Nanobody design against a bacterial anti-sigma factor antagonist

The target, a bacterial anti-sigma factor antagonist: MLFASLVQKVMNPNPMKVHVDKDTVVVTGVTELVAANSFAFRDQVRATMSDSQRHIEIDLSGIHFIDSSGLGALIGLHKTTRGRNGLVRLLNPTPQVEQILQLTRTSRLFEVVKRAATSLPPA

The starting nanobody, numbered sequentially along its chain: QVQLQESGGGLVQAGGSLRLTCALSERIFREYDTGWFRQPPGKEREFVASLSVRSGIPHYTDSVKGRFTISRDNAENTLYLQMNSLKTEDTAVYYCAAGVEGFFYDEDFILYWGQGTQVTVSS

Predicted structure:
């Protein structure tokens, strides 16, 4: 009982979701990308890719910091998509993450998409 | 478009010298740390030498210190590796590479690779 509760707590603090949309692997719910989770993050995304996927799309809106391990994971995914003639799309990186991409001269490796918060209020 | 092109490999006797050359695009030469890795027969690829893009400070793996000299020609966008006092243990495929400033020693941060040039040191 106690062990099962601890396992569930660890599995829930980072509720990343990975799914396939045609030729693209889509990643949402990422709240951090740091040394503690970057290897598992990259492995889970790669494990979801079959021969049919060549693009990766990652919602970065919830990430306020990445460290060098997190950056390395993104670069590794870029290399994976490059080998398949695809790309990595980064959605709505926070200003802190965008600055890291600019300072390291790595923003050119990705398709960075910034959408304004334009959703209409729910009816 | 070719971004990194090595030349200068070949067969040389132990104690001899060889100079490797890498032509790089102007953008890569200006933006990234550059240097050399090598892959000995049956072994993992390993760091050899790098040159910092900002400071120009060279770094070498211990086994080549005092024997190898990395340098660059900014006017020709060319990187060199002068290899003196060659040993049979230096036999490898040598790769020119460019990577994120400050992280060149780590293959995860290498963004561009050449095709490699064979260096064979006979006894």
């Amino acid at each position: 009982m106690l062990f099962a509760s601890l396992v569930q707590k660890v599995m829930n603090p980072n509720p990343m979701k990975v799914h396939v949309d045609k030729d693209t692997v889509v990643v949402t719910g990422v709240t951090e990308l740091v040394a503690a989770n970057s290897f598992a993050f990259r492995d889970q995304v790669r494990a979801t890719m079959s021969d049919s996927q060549r693009h990766i799309e990652i919602d970065l809106s919830g990430i306020h910091f990445i460290d060098s391990s997190g950056l390395g994971a993104l670069i590794g995914l870029h290399k994976t998509t490059r080998g398949r003639n695809g790309l990595v799309r980064l959605l709505n990186p926070t200003p802190q993450v965008e600055q890291i991409l600019q300072l390291t001269r790595t923003s050119r490796l990705f398709e960075v998409v910034k959408r304004a918060a334009t959703s209409l209020p729910p009816a | 478009q070719v971004q990194l092109q090595e030349s200068g490999g070949g067969l040389v006797q132990a104690g001899g010298s060889l100079r490797l050359t890498c032509a790089l695009s102007e953008r890569i030469f200006r933006e990234y740390d550059t240097g050399w890795f090598r892959q000995p027969p049956g072994k993992e690829r390993e760091f050899v030498a790098s040159l910092s893009v900002r400071s120009g400070i060279p770094h070498y793996t211990d086994s080549v210190k005092g024997r190898f000299t990395i340098s660059r020609d900014n006017a020709e966008n060319t990187l060199y590796l002068q290899m003196n006092s060659l040993k049979t243990e230096d036999t490898a495929v040598y790769y020119c590479a460019a990577g994120v400033e400050g992280f060149f020693y780590d293959e995860d941060f290498i963004l561009y690779w050449g095709q490699g040039t064979q260096v064979t040191v006979s006894s």

Nothing here is measured in a lab: every structure and outcome is a computed prediction.

1. We begin with R27D, F103K, D108H and Y112Q. The binder's Arg27 sits near the target's Arg108, Phe103 rests on target Ser68, the Asp108 backbone hydrogen-bonds to target Lys79, and Tyr112 grazes target Leu109. With these mutations, the predicted complex seems far more loosely bound. No reliable pose emerges, though adding lysine and removing aspartate may suit this positively charged surface poorly.

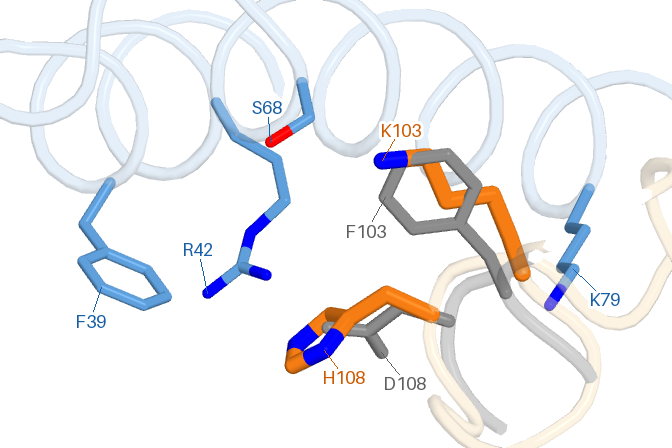
D108H and F103K with target Phe39, Arg42, Ser68 and Lys79, showing old side chains in gray, new ones in orange and target residues in blue. Throughout, dashed lines are the polar contacts of just the one model drawn; only those that persist from model to model count as bonds in the text.

2. Next come E31D, S52G and Y112D. Glu31 in CDR1 brushes target Arg105, Ser52 in CDR2 has no lasting contact, and Tyr112 in CDR3 grazes target Leu109. The modeled complex suggests that this candidate tightens binding, so it becomes the running best. Asp31 forms a salt bridge with target Arg105, and Asp112 with target Arg108, which the binder's Tyr32 now hydrogen-bonds. Charge pairing probably helps, though no mutation is isolated.

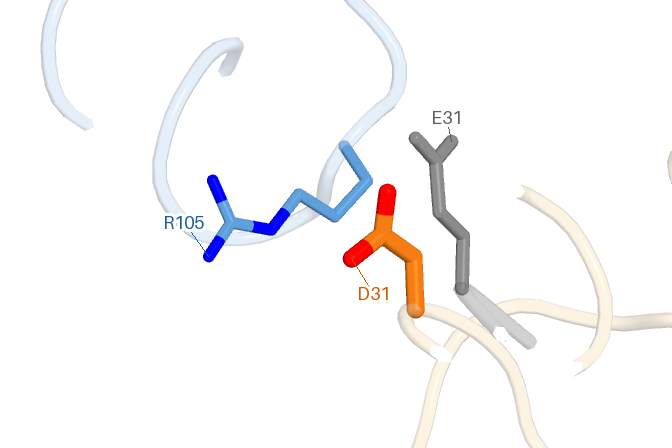
E31D with target Arg105.

3. Now take R30D, Y32L, I57R and D106N. Of the old residues, only Tyr32 steadily engages the target, hydrogen-bonding to its Arg105 backbone and Arg108. The predicted consequence is strengthened binding, and we carry all four forward. Leu32 only skims target Arg108, and the other new residues make no stable contact. Elsewhere, binder Val100 shifts from target Thr104 to Thr106, and Asp112 from target Arg108 to Arg82. A more negative CDR1 may help, but the contacts leave the gain unexplained.

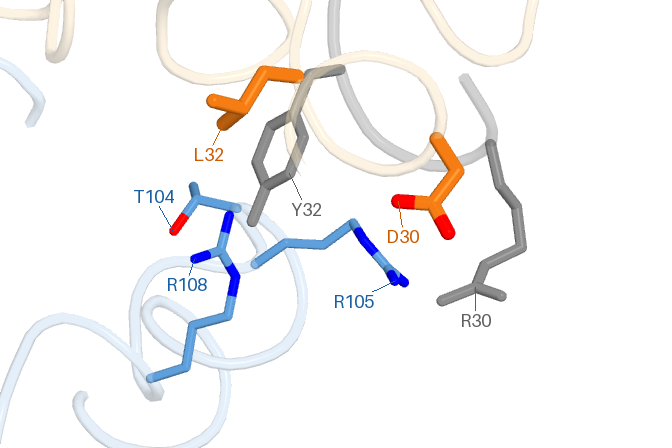
Y32L and R30D with target Thr104, Arg105 and Arg108.

4. Consider L32F, R54N and D112P. Leu32 skims target Arg108, Arg54 lies near the like-charged target Arg105, and Asp112 pairs with target Arg82. These mutations are predicted to compromise affinity severely. The model cannot place the binder with confidence. Proline removes the salt-bridging group and constrains the backbone, which may outweigh any relief from charge repulsion.

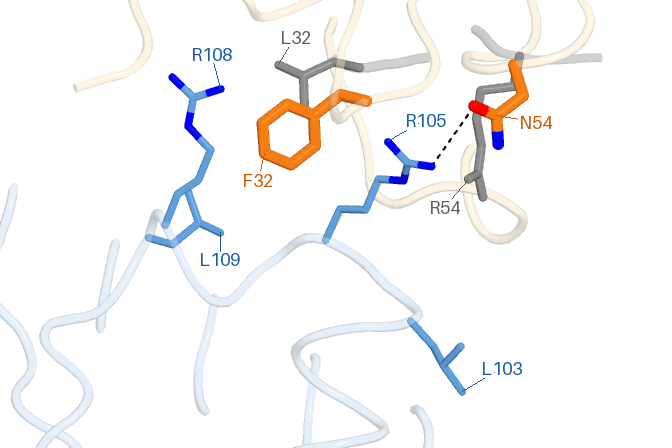
L32F and R54N with target Leu103, Arg105, Arg108 and Leu109.

5. D31E, L32Y and G52S restore three starting residues. In the running best, Asp31 bridges to target Arg105 and Arg108, Leu32 skims the latter, and Gly52 has no steady partner. With these reversions, the modeled complex seems more loosely bound. Glu31 merely brushes target Arg108, and Tyr32 target Leu109. Glutamate keeps the charge but loses the salt bridges, so aspartate's shorter reach may fit better.

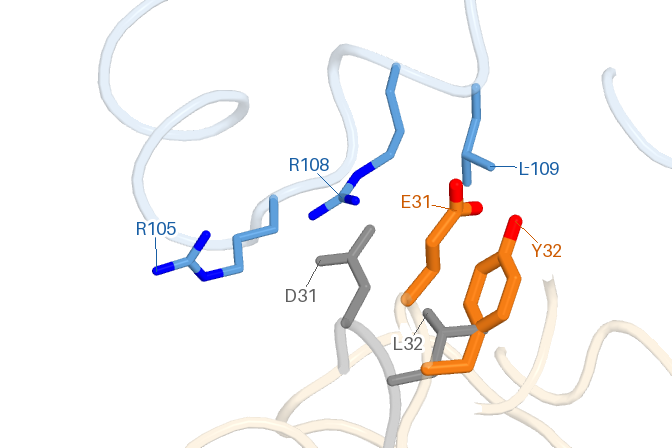
D31E and L32Y with target Arg105, Arg108 and Leu109.

6. We turn to D31V and D108E. Asp31 pairs with target Arg105 and Arg108, while the binder's Asp108 holds target Lys79 through its backbone. The model suggests that this candidate greatly loosens binding. Glu108 keeps that bond, meets target Gly72 and gains a salt bridge to target Arg42. Val31 leans on target Arg108 but cannot pair with its charge, a loss that plausibly outweighs the new contacts.

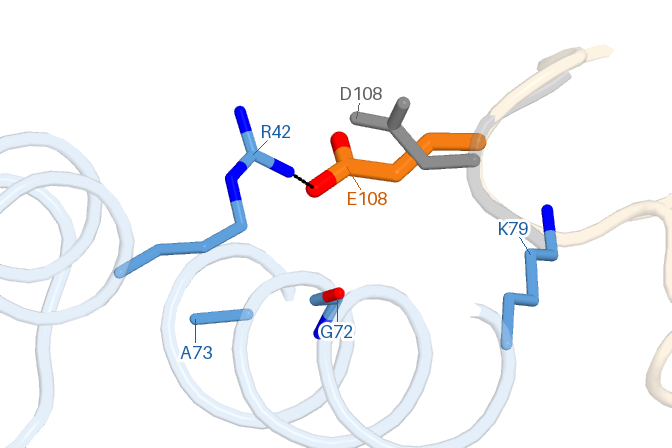
D108E with target Arg42, Gly72, Ala73 and Lys79.

7. V100L, F103Y, I110T and L111Y all lie in CDR3. Val100 and Phe103 rest on target Thr106 and Thr104, and the Ile110 backbone bonds to target Lys79. Leu111 contacts target Leu109 and bonds to target Arg82 through its backbone. The expected consequence is greatly weakened binding. The pose is uncertain, but larger side chains at 100 and 111 may crowd the interface.

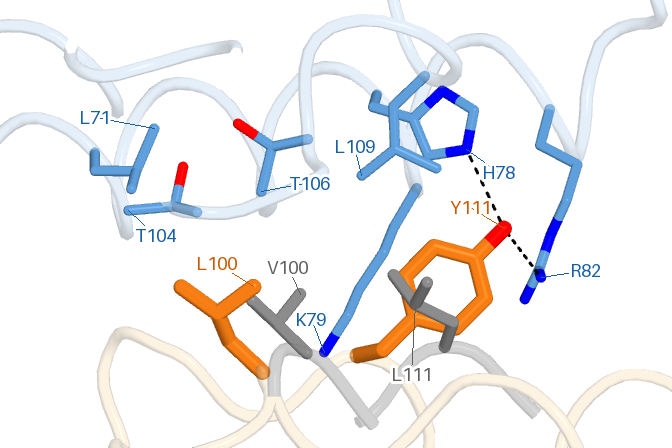
L111Y and V100L with target Leu71, His78, Lys79, Arg82, Thr104, Thr106 and Leu109.

8. This candidate carries L32K, F109Y and I110F. Leu32 skims target Arg108, Phe109 lies against Leu71, Gly72 and Ile75 of a target helix, and Ile110 makes its backbone bond to target Lys79. The mutations sharply reduce predicted affinity. Without a trustworthy pose, we can only infer that lysine near arginine, or a hydroxyl on a nonpolar patch, may be costly.

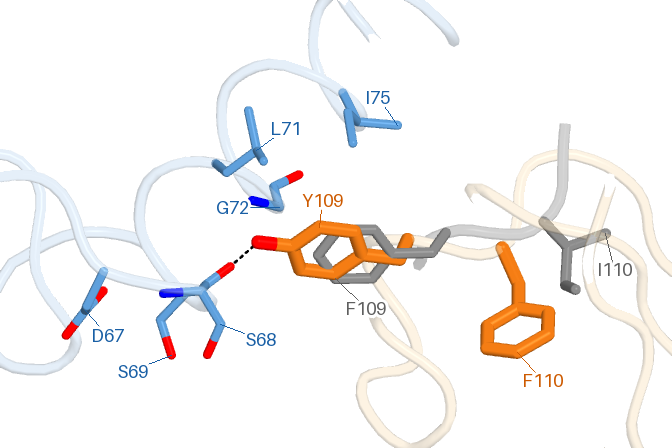
F109Y and I110F with target Ser68, Leu71, Gly72 and Ile75.

9. Next are D31W, V100S and F109W. Asp31 pairs with target Arg105 and Arg108, Val100 sits against target Thr106, and Phe109 covers the target helix around Gly72. With these changes, the computed complex seems much more loosely bound. No dependable arrangement appears. Lost charge, reduced nonpolar contact and a bulkier ring could each contribute.

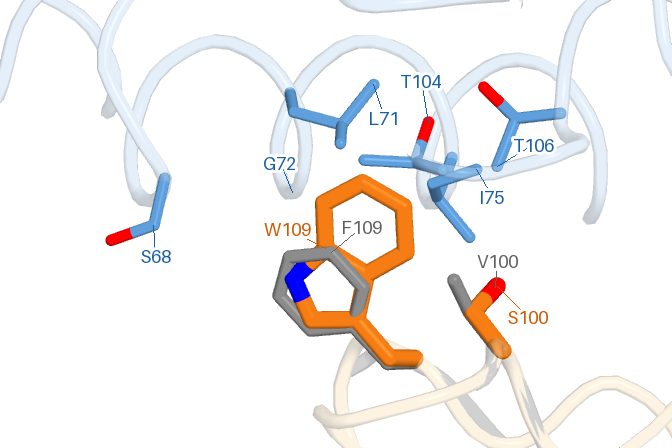
F109W and V100S laid onto the earlier design's pose, with target Ser68, Leu71, Gly72, Ile75, Thr104 and Thr106.

10. Now we try R54K, D108S and L111I. Arg54 neighbors target Arg105, the backbones of Asp108 and Leu111 bond to target Lys79 and Arg82, and Leu111 also touches target Leu109. The modeled complex suggests much looser binding. Its geometry is unreliable, but losing an acid near target Lys79, or branching closer to the backbone at 111, might unsettle CDR3.

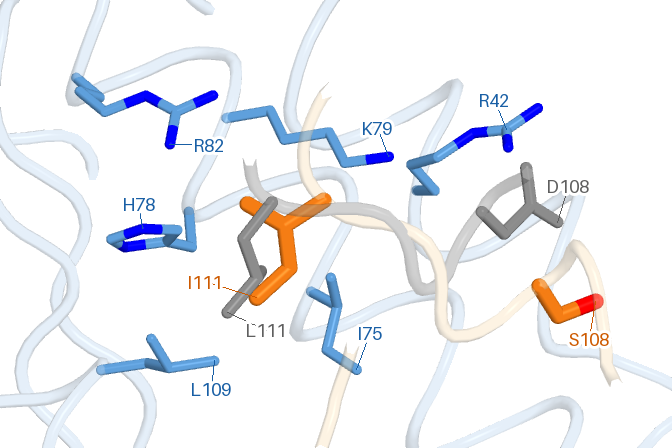
L111I and D108S with target Arg42, Ile75, His78, Lys79, Arg82 and Leu109.

11. L32I, V100I and L111F each exchange one hydrophobic residue for another. The old side chains touch target Arg108, Thr106 and Leu109, respectively. The predicted consequence is severely weakened binding, with no credible pose. Since all three stay nonpolar, shape probably matters in at least one of these places.

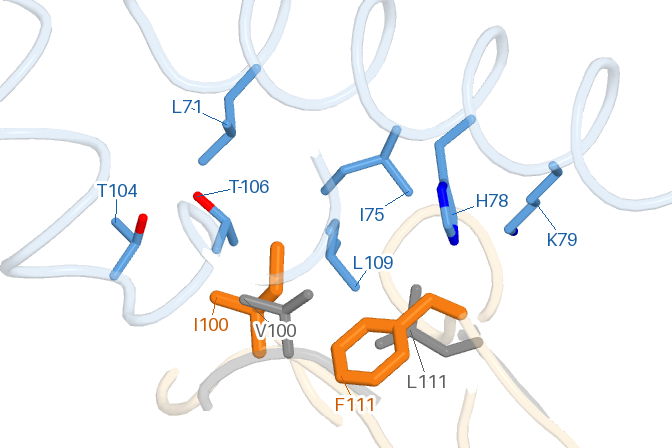
L111F and V100I with target Leu71, Ile75, Thr104, Thr106 and Leu109.

12. Here we pair D31N with F109W. Asp31 bridges to target Arg105 and Arg108, and Phe109 lies over target Leu71, Gly72 and Ile75. These mutations are expected to cut affinity steeply. The binder's placement is again uncertain. Asparagine keeps aspartate's size without its charge, and tryptophan may be too large, but we cannot separate the two effects.

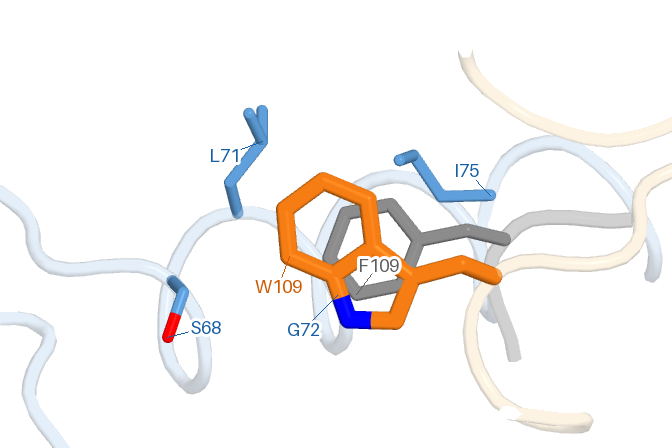
F109W with target Ser68, Leu71, Gly72 and Ile75.

13. Take T34V in CDR1 and P58T in CDR2, where neither old residue steadily touches the target. With this pair, the predicted complex seems more tightly bound, and it becomes the running best. The new residues also stay off the interface. However, binder Asp30 gains a salt bridge to target Arg105, Phe29 settles against target Arg108, and Gln1 reaches target Arg82. The effect is probably indirect, through how the loops sit.

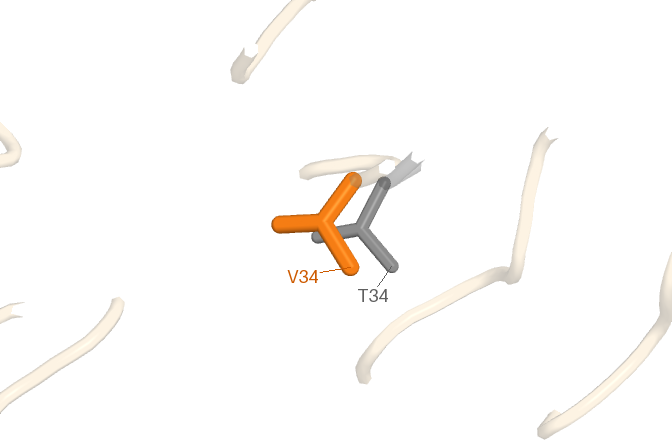
T34V, with no target residue close enough to be drawn.

14. We return to CDR3 with V100H and F103T. Val100 rests against target Thr106, and Phe103 against target Thr104. The model suggests that binding loosens greatly versus the running best. It offers no convincing pose, though both mutations replace a nonpolar side chain with a more polar one of different shape, which could spoil the packing.

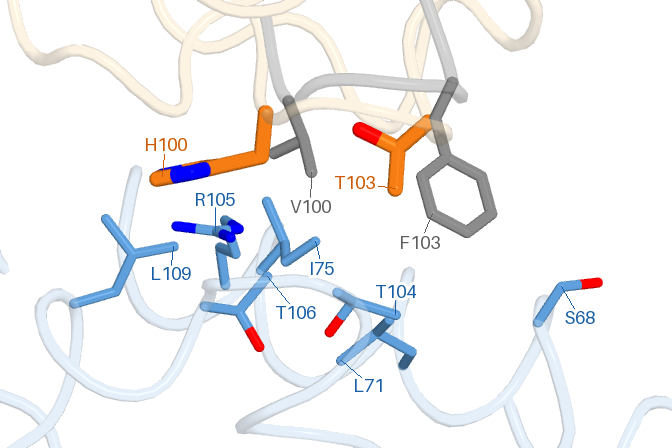
V100H and F103T with target Ser68, Leu71, Ile75, Thr104, Arg105 and Thr106.

15. Now consider V100P, F109L and L111V. Val100 touches target Thr106, Phe109 covers target Leu71, Gly72 and Ile75, and Leu111 holds target Arg82 and Leu109. The computed consequence is much weaker binding. Pro100 adds contacts with target Ile75 and Thr104, but Leu109 in the binder reaches only target Ser68 and Leu71, and Val111 loses the backbone bond. Binder Gln1, Phe29 and Asp30 lose their contacts while Arg27 and Ile28 gain some, suggesting that the binder shifts into a poorer fit.

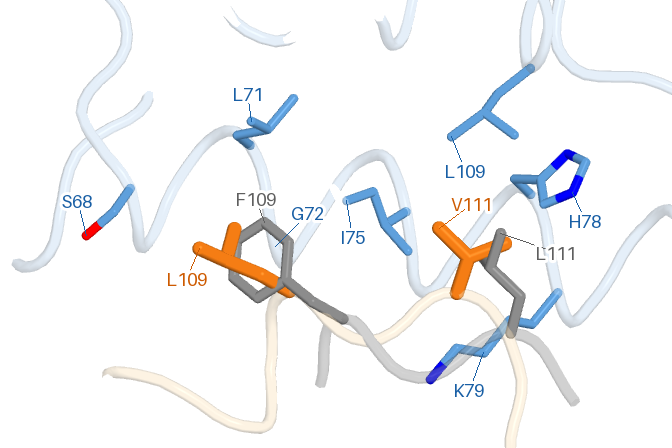
L111V and F109L with target Ser68, Leu71, Gly72, Ile75, Lys79 and Leu109.

16. This candidate combines F29L, L32Y, V34T and E101D. Phe29 leans on target Arg108, Leu32 skims it, Val34 has no steady contact, and Glu101 pairs with target Arg105. The mutations heavily compromise predicted affinity. Leu29 loses its contact, Tyr32 lies against target Leu109, and Asp101 only grazes target Thr104 and Arg105. Binder Asp30 also loses its salt bridge, so a weaker hold on target Arg105 is a plausible cause.

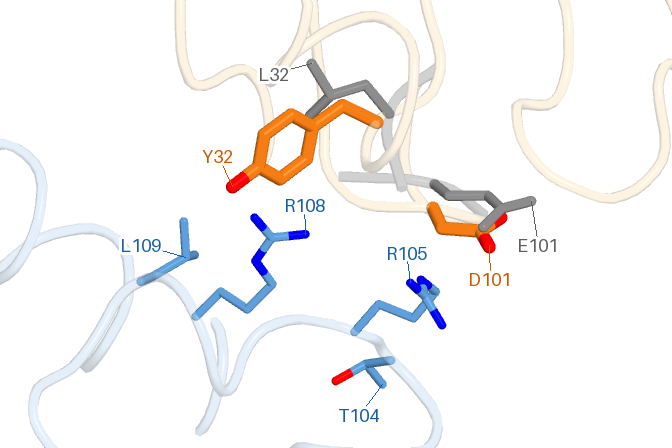
E101D and L32Y with target Thr104, Arg105, Arg108 and Leu109.

The best design overall is candidate 13, carrying R30D, E31D, Y32L, T34V, S52G, I57R, P58T, D106N and Y112D. Its modeled interface is confident, and it is predicted to bind far better than the start.

Its sequence: QVQLQESGGGLVQAGGSLRLTCALSERIFDDLDVGWFRQPPGKEREFVASLGVRSGRTHYTDSVKGRFTISRDNAENTLYLQMNSLKTEDTAVYYCAAGVEGFFYNEDFILDWGQGTQVTVSS

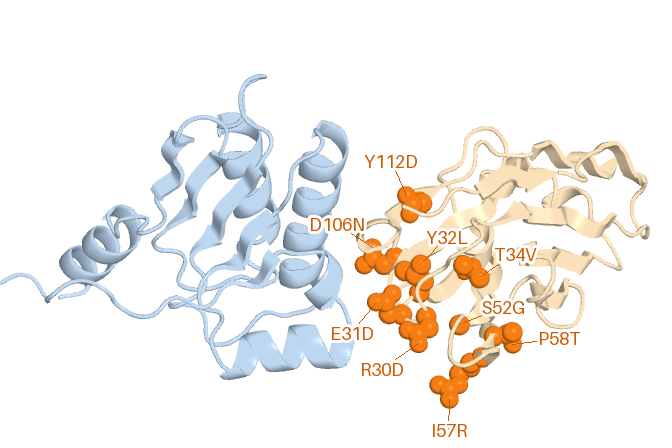
The whole final complex, with the target pale blue, the binder pale orange and side chains that differ from the start as orange spheres.

So what does this target want? The predictions favor acids facing its arginines: binder Asp30 and Glu101 at target Arg105, Asp31 at target Arg108, and Asp112 at target Arg82. Length appears to matter too, with aspartate favored at 31 and glutamate at 101.

They also favor a closely fitted, nonpolar CDR3: Phe109 over target Leu71, Gly72 and Ile75, Val100 and Phe103 against target Thr106 and Thr104, and Leu111 against target Leu109. The backbone at binder positions 108, 110 and 111 should stay placed to bond with target Lys79 and Arg82. In CDR1, the favored design sets Phe29 against target Arg108 and has leucine at 32, with Val34 and CDR2's Thr58 possibly supporting the loops.

The predictions argue against removing the charge at binder position 31, or changing size, shape or polarity at 100, 103, 109 and 111. Because every candidate changes several residues, these preferences for single positions remain inferences.